An isoleucine flanked by glycines, at the start of a helix, marked this site on the PTS ascorbate transporter subunit IIB of Nocardiopsis gilva. The binder was an antibody Fv, numbered sequentially along each chain. All structures and binding effects described here were computed, not measured.

Target: MKILAVCGMGIGTSVILTTNISKAAHDLGLDAEIEVADIWTADGAAADADVVMTSGELAAELGDVGVPVAVIDDFLDADEVRARLAAAIGH

Starting design: VH: EVQLQQSGPELVQPGASVKISCKTSGYNVTGLYTHWVKQSHGKSLEWIGGIIPSNGKASYKQSFKDKATLTVDKSSSTAYMELNSLTSEDSAVYYCATNIFAYWGQGTLVTVSA VL: DILLTQSPAILSVSPGERVSFSCRASQSVQKLLHWFQQRINGSPRLLIEYASRLASGIPSRFSGSGSGTDFTLTINSVESEDIADYYCQQIFGDEFTFGSGTKLEIK

Predicted complex (target, then binder):
Amino acid sequence: MKILAVCGMGIGTSVILTTNISKAAHDLGLDAEIEVADIWTADGAAADADVVMTSGELAAELGDVGVPVAVIDDFLDADEVRARLAAAIGH
Amino acid sequence: EVQLQQSGPELVQPGASVKISCKTSGYNVTGLYTHWVKQSHGKSLEWIGGIIPSNGKASYKQSFKDKATLTVDKSSSTAYMELNSLTSEDSAVYYCATNIFAYWGQGTLVTVSA
Amino acid sequence: DILLTQSPAILSVSPGERVSFSCRASQSVQKLLHWFQQRINGSPRLLIEYASRLASGIPSRFSGSGSGTDFTLTINSVESEDIADYYCQQIFGDEFTFGSGTKLEIK
């Protein structure tokens, strides 16, 4: 499956979020490919994604992208990231 | 187990370019950043930049933006760093590292001869 | 640029002693600070992630504390294999930076 991480402009948030998405996918037994987009490229990238994972602020900016959106309050919280991914994909 | 295997040492002349490779194995999850770090003899570590295979997008420390070019071959799980216009100040050990720097390559010594 | 200042430059201790390493950031990095060990001729090794979380495979004699601008790495009882350079790193900013390092020597 393809998971799209939508992050702010800095690499630091992308590194943190992708690390915790990778851990979550592994823990859930998913064969996942992780992609990263910023707000400017997210609509195009979301077309090929199975789930979008992002912050509440960016989720509001994205609007309806046609796939499930998991909103993460704390990118550092690996348990939250796993729970939100599982909920978004129907686990 | 995650392993990063870097290409061997380089002895090069001033003004030349060099391209260093970093092959990752033991990755069961795609799309993680590969970072590059410089360590000059007797000095601290300097982050050069990072690249993610999913879109090939690289981020650079401003001071390395005109010195280094990061690329990635997703099909071979190999990241590359090219250093251009080499001077003696570029002589260093260069490391690759994973996403949150949990795993590091063995380092590649680049020596720019006078 | 977020500057990380490590002090002291050199720590010299006897085996079994408790030792602490200081890292101070020029602005808050929250908890987004890592600690690394580098033995002579070795690659950096992640010890502590996110200021206080012990990295996988690292002995429990290592610990980290702090938040914001002031961070501490502690070795509860130093062993001879701990002879190394120690670096802090922040991943808060748009550019990652490392401290200048502290060398640990065993008397």

That isoleucine, target I11, lay against heavy Y33, W47 and S59 and light F96. The site continued along the helix and took in a neighbouring strand around target I34 and a loop bearing target L76. The starting design served as the first lead.

Heavy N99→Q + I100→Q, both in CDR-H3, underperformed in silico. Heavy Q99 kept the asparagine's hydrogen bonds to target T18, T19 and the V15 backbone, and heavy Q100 still lay against T19. However, heavy V29 left target I34 and heavy L32 left target S22, so the longer polar side chains may have displaced CDR-H1.

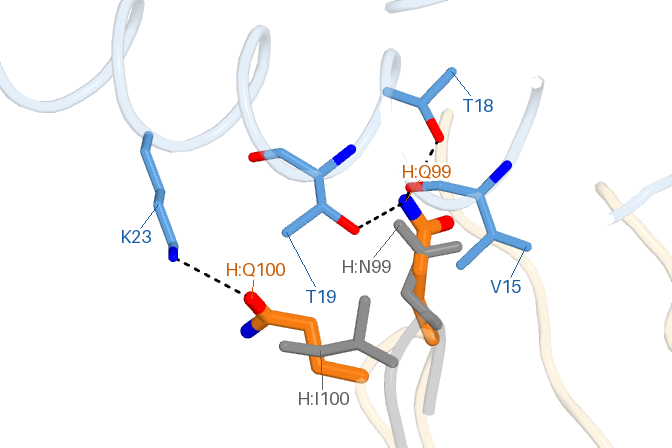
Heavy N99→Q + I100→Q near target V15, T18, T19 and K23, with old side chains gray, new ones orange and target residues blue. These views use one predicted model apiece and draw its polar contacts as dashes; the description keeps to bonds found in a majority of the models.

Heavy N99→L alone was predicted to strengthen binding and became the current lead. Leucine gave up the asparagine's hydrogen bonds and packed against target K23, presumably along its aliphatic stem. Heavy V29 lost target I34, but heavy Y27 gained target S22 and H26, and the heavy G31 backbone bonded to target T18. This reseating of CDR-H1 may have mattered as much as the leucine's own contact.

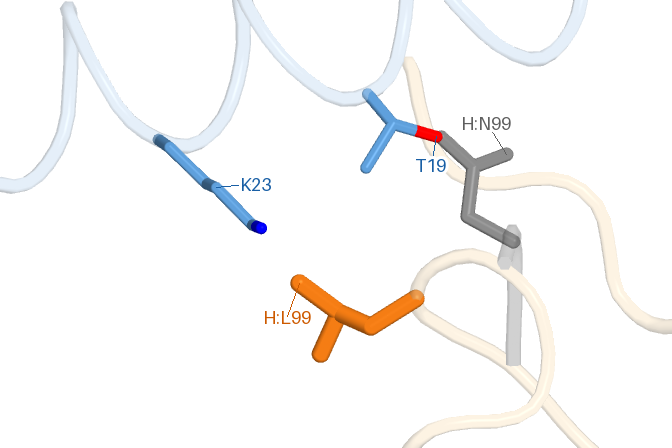
Heavy N99→L beside target T19 and K23, with the old binder laid onto the new pose.

Heavy G31→F, in CDR-H1, brought a large predicted loss. The glycine backbone had hydrogen-bonded to target T18 and S22, whereas phenylalanine found no lasting contact, and neighbouring heavy L32 lost target T19. Glycine probably permitted a closeness or backbone shape that a bulky residue could not.

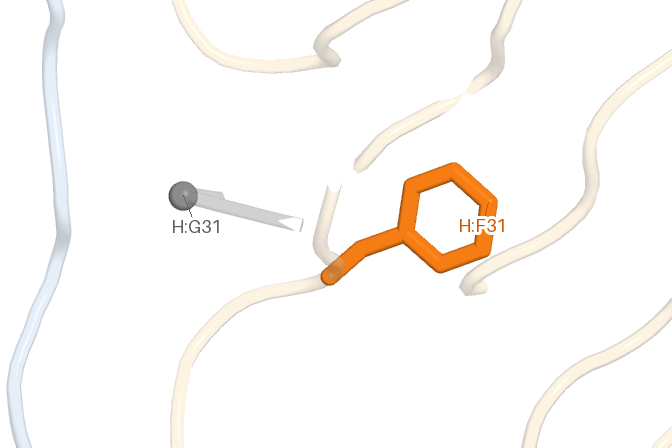
Heavy G31→F, with the old binder laid onto the new pose and no target residue near enough to draw.

With light I91→W, in CDR-L3, predicted binding was sharply reduced. Isoleucine had packed against target I16, and the variant could not be placed on the target with confidence. The indole may have been too large, though no reliable contacts were available to confirm this.

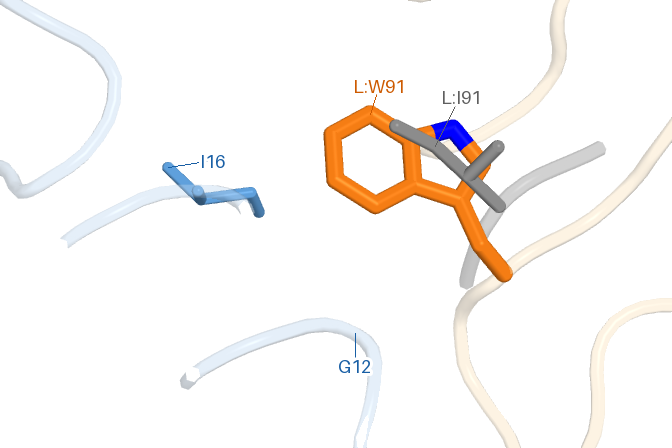
Light I91→W near target G12 and I16.

Heavy G31→Q was expected to be a weaker binder. Glutamine hydrogen-bonded to the strand backbone at target A32 and I34, but the glycine's bonds to the helix disappeared. Heavy Y27 and L32 also lost target S22, and heavy L99 lost target K23. As with phenylalanine, adding a side chain seemed to loosen the hold on the helix.

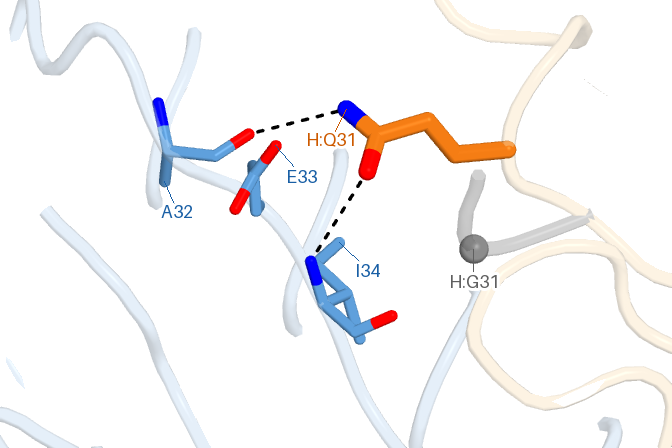
Heavy G31→Q beside target A32, E33 and I34, with the old binder laid onto the new pose.

Light D94→E left predicted binding essentially unchanged and was not kept. The aspartate in CDR-L3 had only grazed target G10 and I11, and glutamate grazed I11 with the same charge. Heavy S54 lost its bond to the target I34 backbone, at no evident cost here.

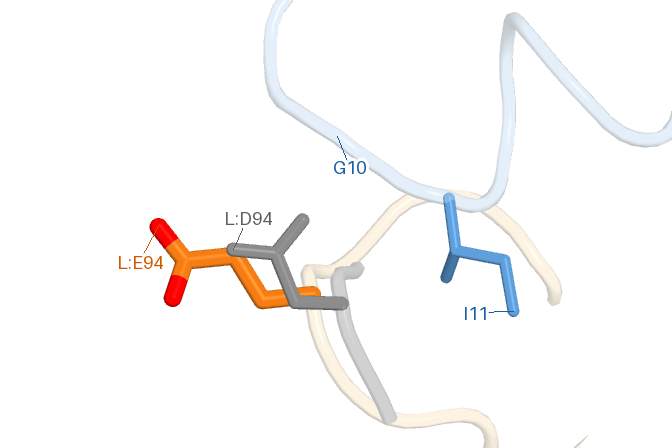
Light D94→E near target G10 and I11.

Heavy G31→L + S54→F was predicted to weaken binding greatly. The pair replaced the glycine bonded to the helix and a CDR-H2 serine that bonded to the target I34 backbone and touched E35. No trustworthy pose emerged. Crowding was plausible at either position, and their effects could not be separated.

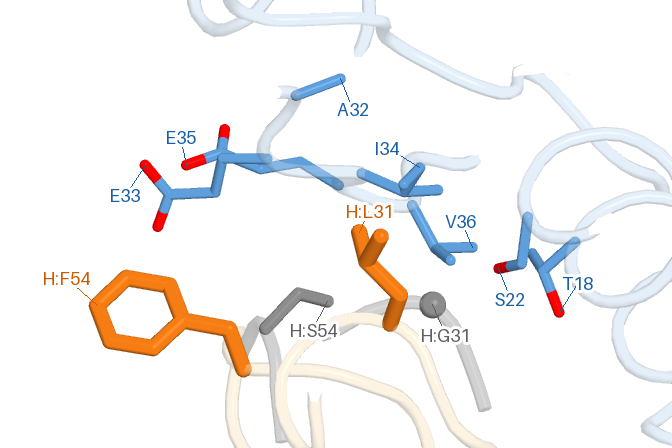
Heavy G31→L + S54→F laid onto the earlier design's pose, near target T18, S22 and A32 to V36.

Heavy S59→V, in CDR-H2, gave a predicted loss. Valine touched target I11 just as serine had, while heavy Y33 lost its packing on target S14 and heavy S54 its bond to target I34. The branched side chain may have nudged the surrounding fit without reaching anything new.

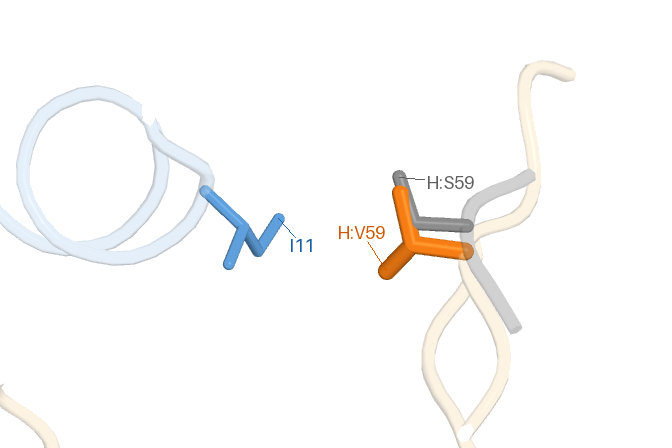
Heavy S59→V against target I11.

Heavy I52→L + I100→L outperformed the current lead in silico and replaced it. In CDR-H2, position 52 moved from target T18 to the more hydrophobic V36 on the strand. Heavy L100 kept target V15 and I16 but released T19, and some packing elsewhere on the helix also lapsed. Both swaps changed shape at constant size, suggesting a better fit, though neither was tested alone.

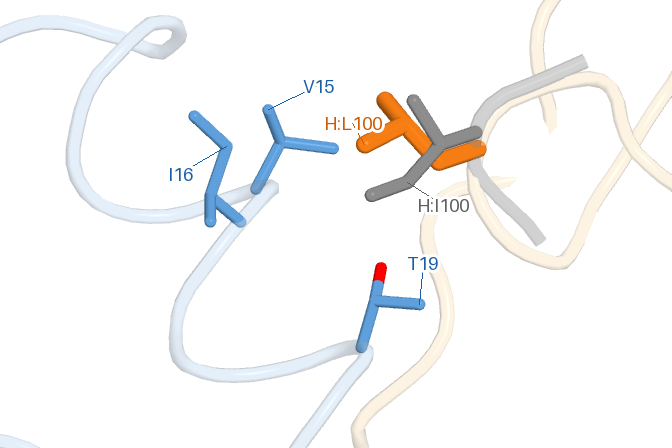
Heavy I100→L beside target V15, I16 and T19.

Predicted binding fell with heavy N28→S + Y33→W + S54→G. Heavy S28 lacked the asparagine's bond to the target A32 backbone, and heavy G54 lacked the serine's bond to the I34 backbone. Tryptophan still covered target I11 and V15 but hydrogen-bonded to T18 instead of S14. Despite new packing on target V15 and E35, heavy T30, G31 and L32 lost contacts with target I34, T18 and S22, respectively.

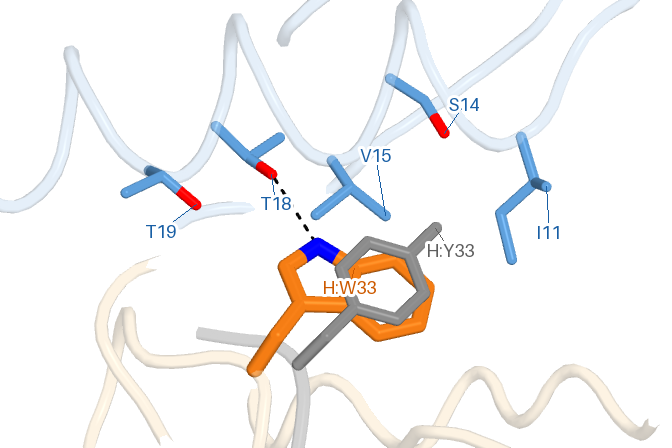
Heavy Y33→W among target I11, S14, V15, T18 and T19.

Heavy Y33→W + S54→G, with heavy N28 retained, also underperformed in silico. Tryptophan again bonded to target T18, this time without packing on I11, and glycine only skimmed the strand. The same contacts of heavy T30, G31 and L32 vanished, so that disruption did not require the swap at position 28. Either the larger ring or the missing hydroxyl could have been responsible.

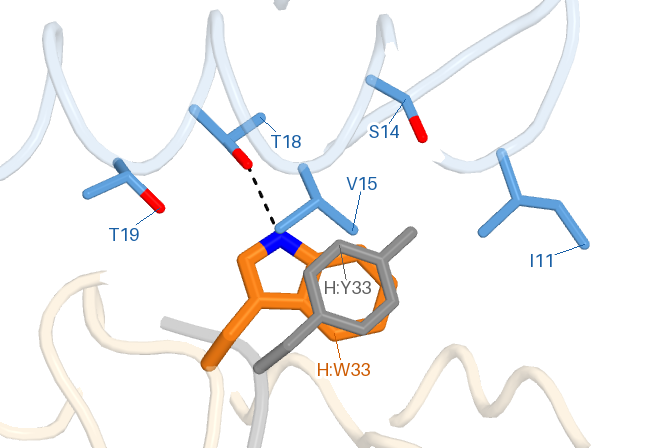
Heavy Y33→W with target I11, S14, V15, T18 and T19.

Heavy S54→N was predicted to weaken binding. Asparagine still touched target E35 but made no bond to the I34 backbone. Heavy T30 lost its own bond there, and heavy N28 shifted from target A32 to H26 and L30. Serine's small hydroxyl apparently helped align the binder with the strand, consistent with the phenylalanine and glycine variants.

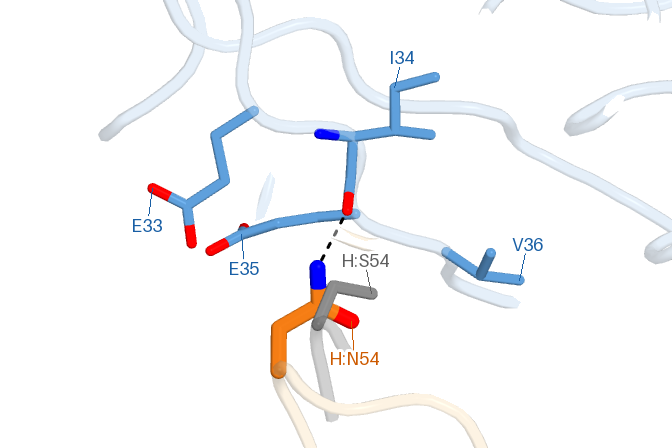
Heavy S54→N beside target E33, I34, E35 and V36.

Heavy K57→V + light K31→I + light A55→E produced a predicted gain and became the current lead. None of the old residues had held a steady target contact. Light I31, in CDR-L1, now packed on target L76, while heavy V57 and light E55 stayed out of contact and heavy W47 lost target I11. Nonpolar cover for the leucine was the most visible explanation, but the swaps also made the binder more negative, and none was isolated.

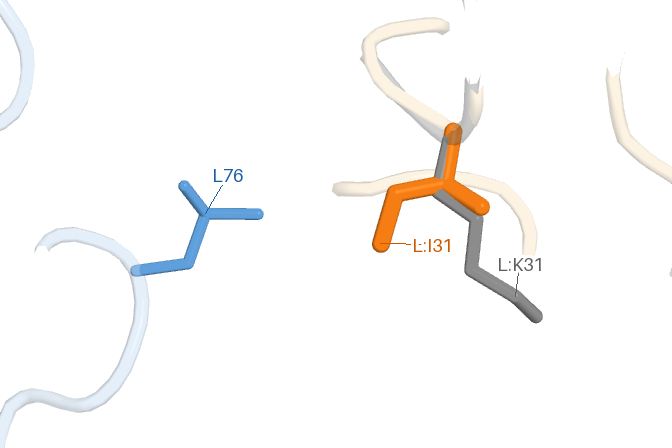
Light K31→I next to target L76.

Heavy L99→Y + light G93→N was expected to be a much weaker binder. Tyrosine kept target K23 and added T19, while light N93 lost the glycine's faint contact with target G12. Packing even increased elsewhere, so the contacts did not explain the result. Strain from the ring or from replacing a loop glycine remained possible.

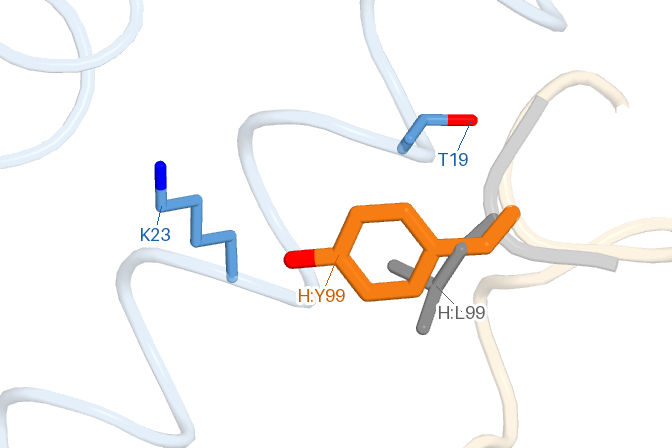
Heavy L99→Y near target T19 and K23.

For heavy Y27→T, predicted binding was reduced. The tyrosine had spread across target S22, K23 and H26, a surface threonine was probably too short to reach. Heavy N28 rearranged around target D31 and A32, while heavy T30 and G31 lost their hydrogen bonds, suggesting that the ring steadied CDR-H1.

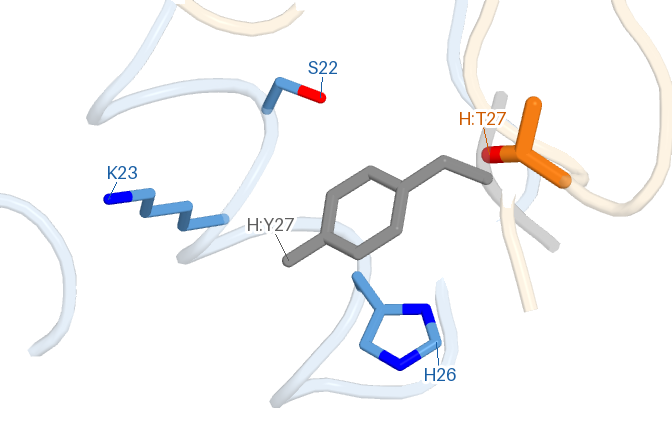
Heavy Y27→T near target S22, K23 and H26.

Heavy L99→T + light Y50→P underperformed by a wide margin in silico. Threonine only brushed target T19 and K23, where leucine had packed on the lysine. Proline still touched target L76 but removed an aromatic ring and may have distorted CDR-L2. Heavy N28 and Y33 also lost their bonds to target A32 and S14. Either swap could have driven the decline.

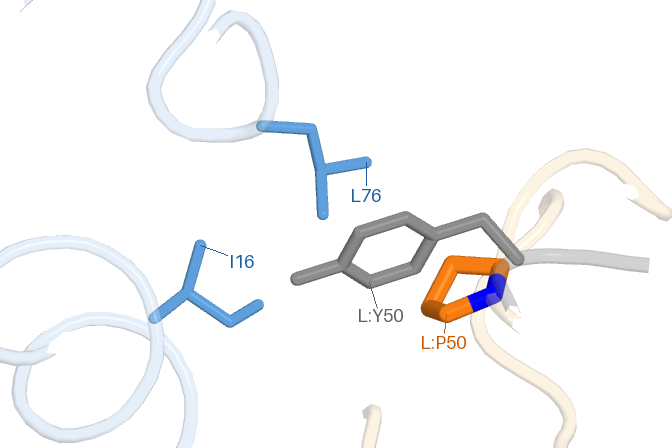
Light Y50→P near target I16 and L76.

The best design overall carried heavy I52→L + K57→V + N99→L + I100→L and light K31→I + A55→E. Its interface was modelled with confidence, and it was predicted to bind far more strongly than the starting design.

Final design: VH: EVQLQQSGPELVQPGASVKISCKTSGYNVTGLYTHWVKQSHGKSLEWIGGILPSNGVASYKQSFKDKATLTVDKSSSTAYMELNSLTSEDSAVYYCATLLFAYWGQGTLVTVSA VL: DILLTQSPAILSVSPGERVSFSCRASQSVQILLHWFQQRINGSPRLLIEYASRLESGIPSRFSGSGSGTDFTLTINSVESEDIADYYCQQIFGDEFTFGSGTKLEIK

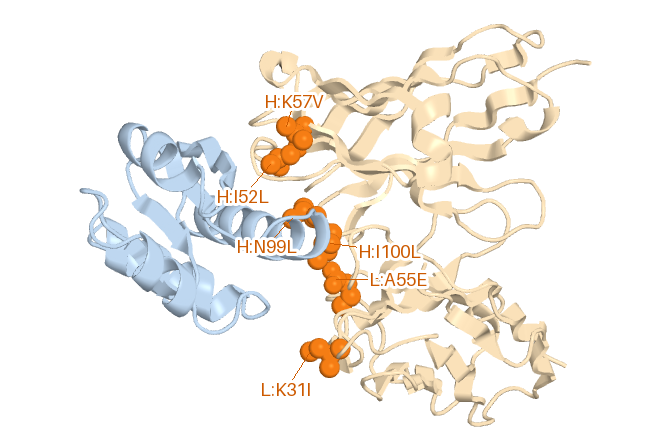
The whole final complex, with the target pale blue, the binder pale orange and side chains that differ from the start as orange spheres.

The predictions favored nonpolar cover for the target's hydrophobic residues: heavy Y33 and light F96 on I11, heavy Y33 and L100 on V15, light L32 and I91 on I16, heavy L52 on V36, and light I31, L32 and Y50 on L76. Farther along the helix, they favored leucine at heavy 99 against target K23 and a tyrosine at heavy 27 spanning target S22 to H26.

The favored polar contacts were compact and often involved backbone. Heavy N28 and T30 bonded to the target strand, the heavy G31 backbone to target T18 and heavy Y33 to target S14. In the final model, light D94 and R53 also bonded to the target backbone near I11 and at L76. Serine remained the preferred residue at heavy 54 and 59, although heavy S54's own contact was not consistent across models.

The predictions argued against a side chain at heavy 31, tryptophan at light 91 and a short residue at heavy 27, and more tentatively against replacing heavy Y33 or L99. Above all, they favored keeping CDR-H1 seated between helix and strand, since new contacts gained at its expense generally came with weaker predicted binding.